# Side-chain replacements in a minibinder against an ACT domain-containing protein

The target, an ACT domain-containing protein from Eubacteriales, had the sequence: MLVNQLAVFLENRKGRLKELAGVLAKEKIDILTLSIADTEDFGIVRFITTDNARASSILRDEGFTVTETELIGVEIGDVPGALAKVLKALADGDISIEYLYSYSRTGGNAIILFKVKEVGRALDVLSRADVRVLDKAL

The starting design, a helical minibinder of 64 residues, had the sequence: SRLRIFFNLAVEYLREEGFPPEDAEEIIIEFFRWLRRRGLKVGDLSAEELFEYFKEFVEEYRNQ

The site lay across the target's β-strands and adjoining loops, where hydrophobic F9, F42 and I44 sat among polar and charged residues such as E11, D41, R46 and T65. The binder faced it with its first two helices. All structures and effects on binding described here were computed, and none was measured. Each step was made on, and compared with, the best design up to that point, called the reference.

## 1. E25R

The replacement E25R, in the binder's second helix, was predicted to weaken binding severely. The glutamate had formed a salt bridge with target R46, whereas the arginine variant could not be placed on the target with confidence. Reversing the charge probably turned an attraction into a repulsion. The starting design remained the reference.

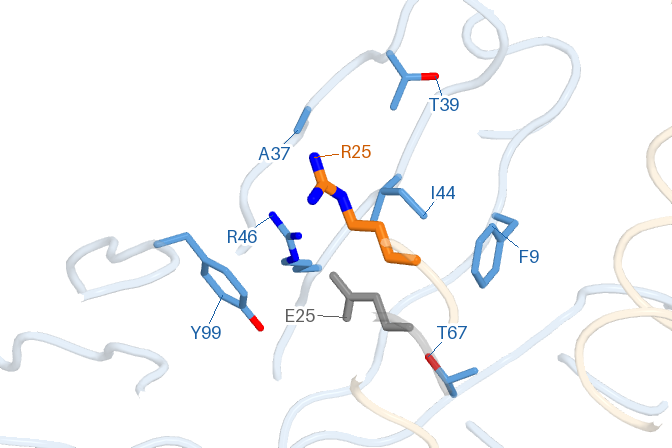
E25R near target F9, I44, R46 and Y99, with the old side chain in gray, the new one in orange and target residues in blue. These views use one predicted model apiece and draw its polar contacts as dashes; the description keeps to bonds found in a majority of the models.

## 2. E22G

With E22G, also in the second helix, the modelled interface improved. The glutamate had only grazed target E68 and T69, and glycine brushed these and K115. Elsewhere, binder E25 gained packing against target I44, and binder F32 against target D41. Removing an acid near the target's E68 may have let the helix settle more closely. This design became the reference.

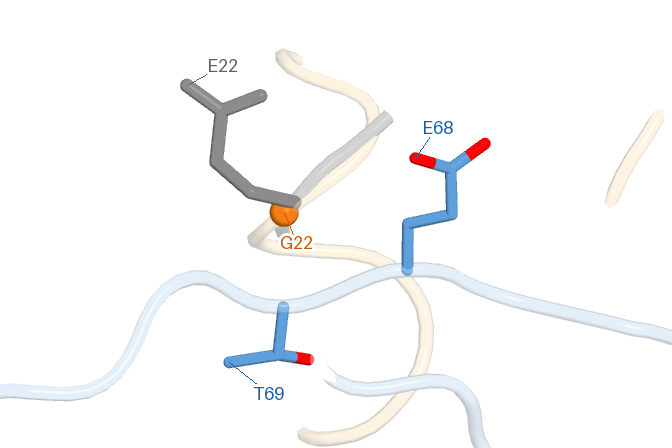
E22G beside target E68 and T69.

## 3. F32I

Predicted binding was reduced by F32I, further along the same helix. Phenylalanine had rested against both D41 and F42 in a target loop, but isoleucine reached only F42, and binder E25 lost its contact with target I44. A shorter, branched side chain apparently covered less of the loop than a flat ring. The replacement was discarded.

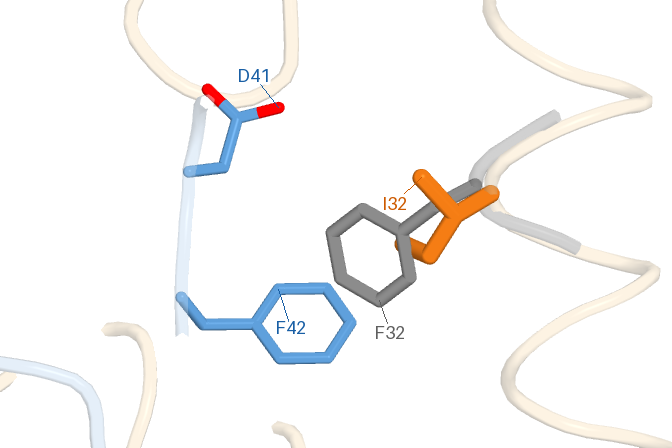
F32I with target D41 and F42.

## 4. F32V

F32V was also predicted to weaken binding. Valine, like isoleucine, held on to target F42 and lost D41, which suggested that hydrophobicity alone was insufficient here and that reach or shape mattered. The reference kept its phenylalanine.

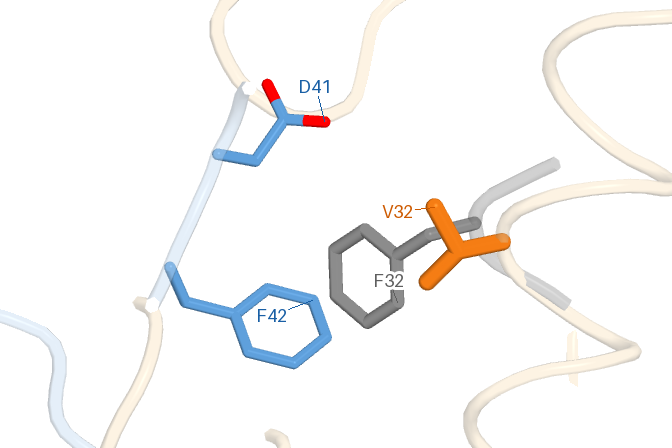
F32V with target D41 and F42.

## 5. E26Y

E26Y left predicted binding essentially unchanged. In the second helix, the glutamate had formed a salt bridge with target K117 while lying close to the like charge of target E98. Tyrosine packed against both. Losing an attraction and a repulsion together may have roughly balanced out, and the replacement was not retained.

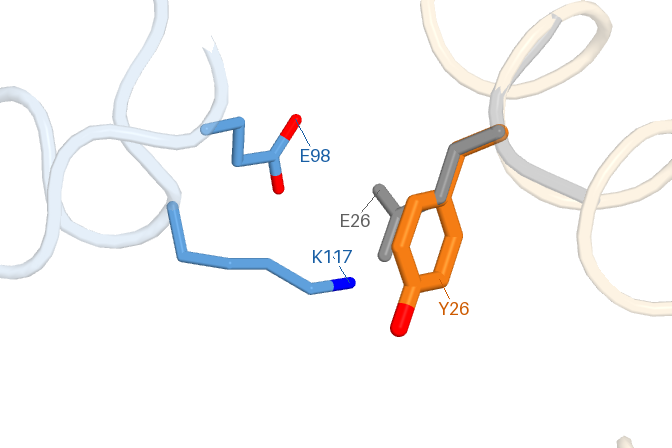
E26Y near target E98 and K117.

## 6. P21D

The modelled interface improved greatly with P21D, at the beginning of the second helix. Proline had made only glancing contact with target E68. Aspartate lay against target T67 and E68 and hydrogen-bonded to the E68 backbone, an interaction unavailable to a proline side chain.

Binder R15 also gained a hydrogen bond to the backbone of target V66, although it came near the like-charged target R60, and binder I28 reached target F42. The new backbone bonds plausibly fastened the binder along this strand. The design, now carrying P21D and E22G, became the reference.

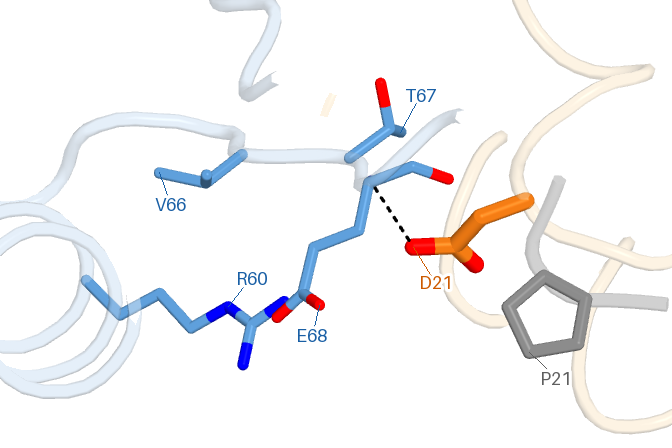
P21D alongside target V66, T67 and E68.

## 7. I29L

Predicted binding was about the same after I29L. In the middle of the second helix, isoleucine had contacted target I44; leucine touched F42 as well, and binder E25 gained contact with target A7. Either isomer seemed to suit this hydrophobic patch, and the added contacts brought no clear advantage. The reference stood.

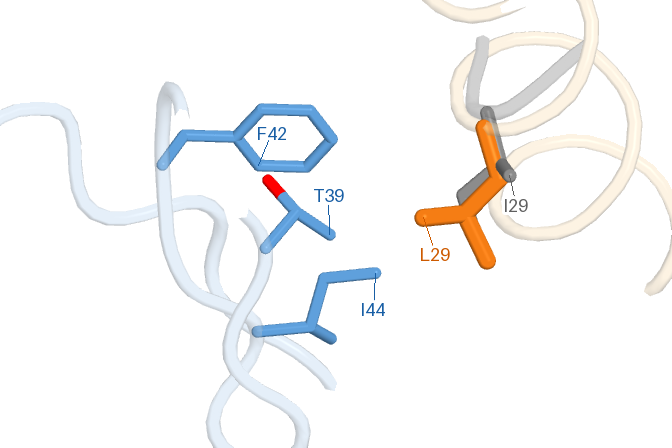
I29L near target F42 and I44.

## 8. A24W

A24W caused the modelled interface to deteriorate sharply. This second-helix alanine had been in faint contact with target F9 and T67. Tryptophan packed against T67, but the binder's first helix paid for it: F7 lost target E11, V11 lost target T67, and N8 lost its backbone hydrogen bond to target T65. The bulky ring probably wedged that helix away from the target. Alanine was kept.

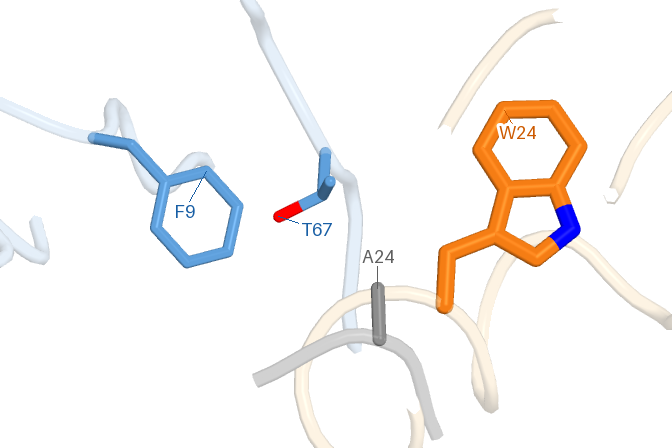
A24W with target F9 and T67.

## 9. F7P

In the first helix, F7P was predicted to weaken binding greatly. Phenylalanine had spanned target F9, E11, F42 and T65, of which proline retained only F9 and T65. Binder N8 lost a hydrogen bond to target T65, although binder I29 gained contact with target F42. Besides removing a broad ring, proline may have distorted the helix, since it lacks a backbone amide hydrogen. The replacement was dropped.

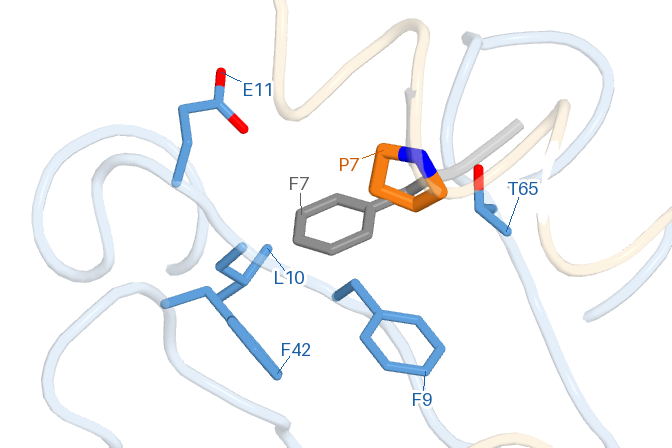
F7P among target F9, E11, F42 and T65.

## 10. G43K

G43K made no appreciable difference to predicted binding. Neither glycine nor lysine at this binder loop position touched the target consistently, so the added charge presumably had no partner. The reference was unchanged.

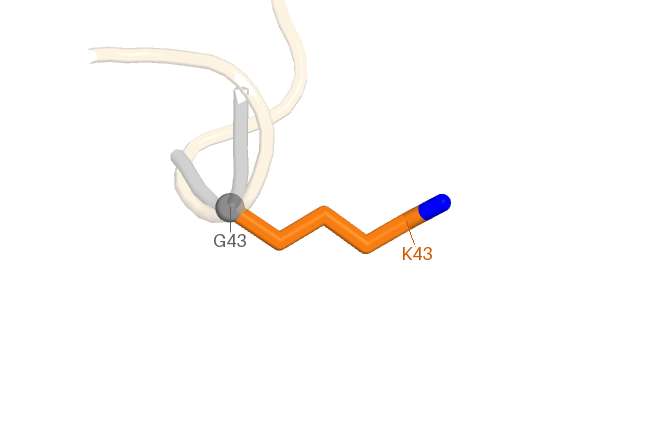
G43K, with no target residue close enough to be drawn.

## 11. I29L, F32H and R38H

Together, the second-helix replacements I29L, F32H and R38H were predicted to strengthen binding. Leucine again added target F42 to the contact with I44. Histidine at position 32 preserved the ring's packing against target D41 and F42, extended it to T39, and hydrogen-bonded to D41. Position 38 had no lasting target contact before or after.

Binder S1 gained a hydrogen bond to target E11, while binder E25 gained one to target T69 and packing against target A7. Binder F7 lost contact with target E11, and binder R36 its salt bridge with target D41. A polar ring was chemically plausible beside an aspartate, and I29L alone had been neutral, but neither histidine was tested separately, so the gain could not be assigned to one replacement. All three entered the reference.

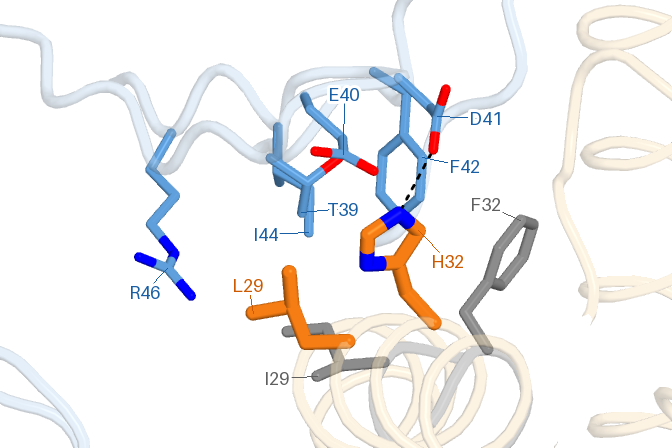
F32H and I29L near target T39, D41, F42 and I44.

## 12. E25F

Predicted binding was greatly reduced by E25F. The glutamate had by now packed against target A7, I44, R46 and Y99, with a salt bridge to R46 and hydrogen bonds to T69 and Y99. Phenylalanine kept only the packing against I44 and R46. Binder D21 also lost packing with target E68, and binder E26 its salt bridge with target K117 and packing with E98.

New contacts elsewhere, including a salt bridge from binder R4 to target E11, did not compensate. The pocket appeared to need a carboxylate's charge and hydrogen bonding, and E25 was kept.

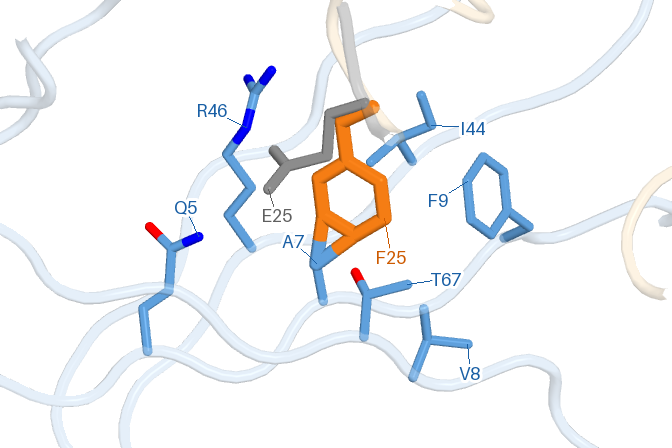
E25F among target A7, F9, I44 and R46.

## 13. L29T

The modelled interface deteriorated with L29T. Leucine had packed against target F42 and I44, which threonine scarcely reached. Binder E25 also lost its packing with target A7 and R46 and its hydrogen bond to T69. Threonine was probably too short and polar for this patch, so leucine stayed.

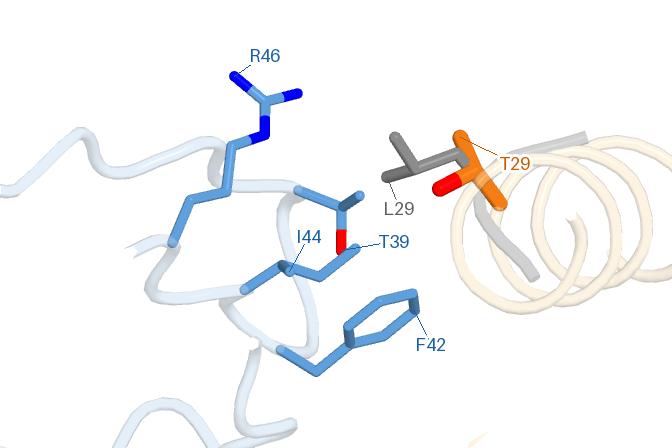
L29T near target F42, I44 and R46.

## 14. R36H

After R36H, late in the second helix, predicted binding was effectively unchanged. Arginine had formed a salt bridge with target E40, whereas histidine made no persistent contact. The bridge evidently contributed little, as is common for peripheral charge pairs exposed to water. The replacement was not adopted.

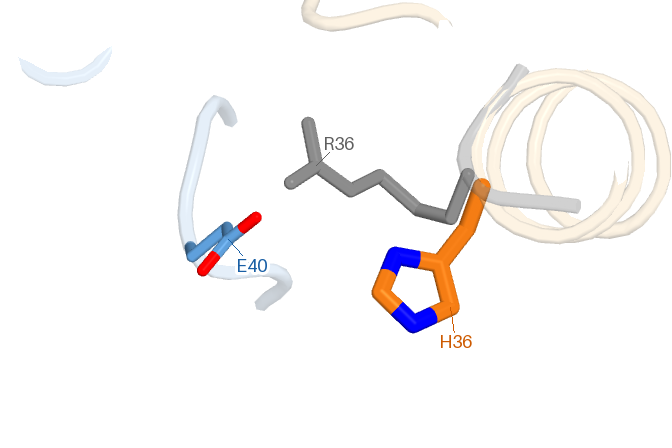
R36H near target E40.

## 15. R36K

R36K likewise left the modelled interface about as good as before. Lysine preserved the salt bridge with target E40, and a hydrogen bond appeared between the backbones of binder G22 and target E68. Position 36 thus seemed tolerant whether or not the bridge formed. The reference retained arginine.

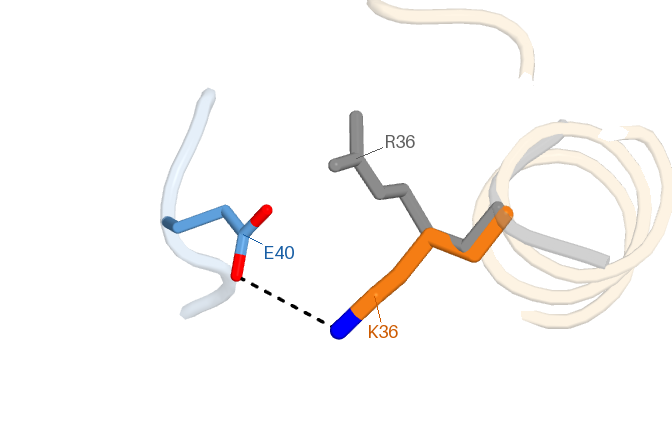
R36K near target E40.

## 16. F7I

F7I was predicted to weaken binding. Isoleucine kept the phenylalanine's contacts with target F9, F42 and T65 but missed L10. Hydrogen bonds from binder S1 to target E11 and from binder E25 to target Y99 disappeared, although binder L3 and R4 gained packing against target D41 and E11, respectively. As with proline, a smaller side chain seemed to fill this site less well than the ring. F7 was kept.

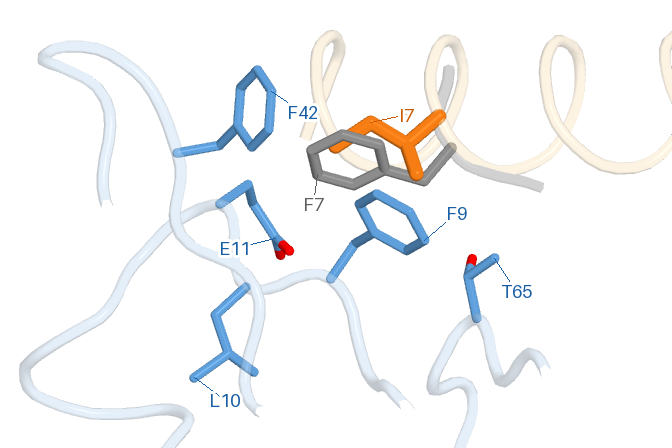
F7I among target F9, L10, F42 and T65.

## 17. E25S, L29M and Y61E

The combination of E25S, L29M and Y61E reduced predicted binding. Serine packed against target F9 and I44 and hydrogen-bonded to R46, but lacked the glutamate's salt bridge and its bonds to T69 and Y99. Methionine kept target I44 while exchanging F42 for T39. In the third helix, tyrosine had skimmed target K117, and glutamate made no stable contact.

Among other shifts, binder D21 lost packing with target E68, and binder D23 approached the like-charged target E98. Loss of the E25 carboxylate would fit the earlier results, but its share could not be isolated. None of the three was carried forward.

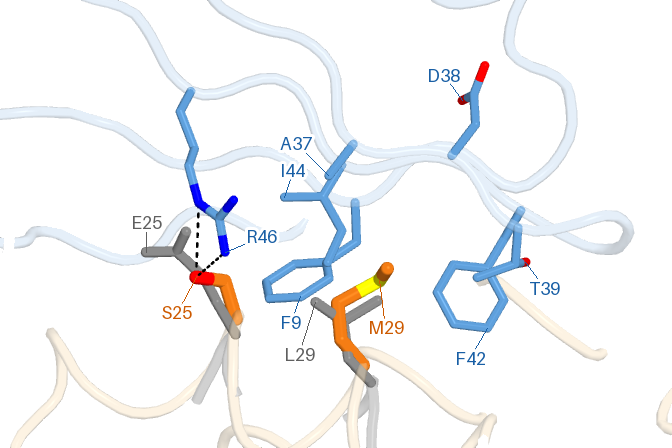
E25S and L29M near target F9, T39, F42, I44 and R46.

## 18. N8F

With N8F, in the first helix, predicted binding stayed about level. Both residues made the same backbone hydrogen bond to target T65, and the ring added no contact, which suggested that the side chain mattered little. The reference kept asparagine.

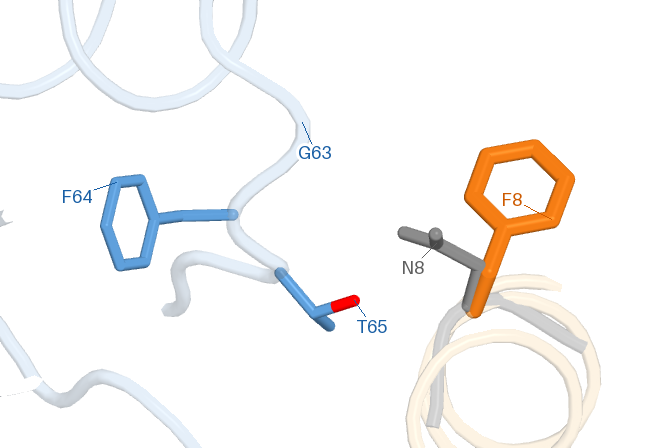
N8F beside target G63, F64 and T65.

## The final design and what the target favored

The best design came from step 11 and carried P21D, E22G, I29L, F32H and R38H. Its interface was modelled with confidence, and its predicted binding was much improved over the start.

Its sequence was: SRLRIFFNLAVEYLREEGFPDGDAEEIILEFHRWLRRHGLKVGDLSAEELFEYFKEFVEEYRNQ

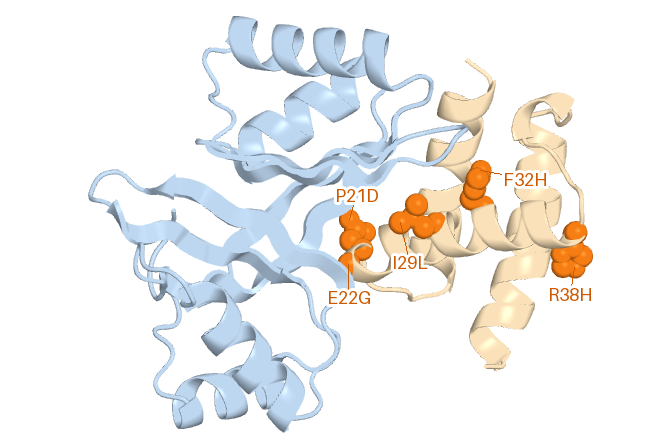
The final complex, with the target in pale blue, the binder in pale orange and side chains that differ from the start as orange spheres.

The predictions favored a hydrophobic center held between polar anchors. At the center, they favored phenylalanine at binder position 7, against target F9, L10, F42 and T65, and leucine or isoleucine at 29, over target I44. Position 32 did best with a flat ring spanning target D41 and F42, with histidine appearing in the best combination. The anchors were glutamate at binder position 25, paired with target R46 and hydrogen-bonded to T69 and Y99, and aspartate at 21, bonded to the backbone of target E68. Nearby, glycine at 22 and alanine at 24 suggested a preference for small residues.

The predictions disfavored a positive or aromatic residue at binder position 25, tryptophan at 24, proline or isoleucine at 7, threonine at 29 and branched aliphatic side chains at 32. Positions 8, 26, 36 and 43 tolerated the replacements tried, with no clear gain in predicted binding.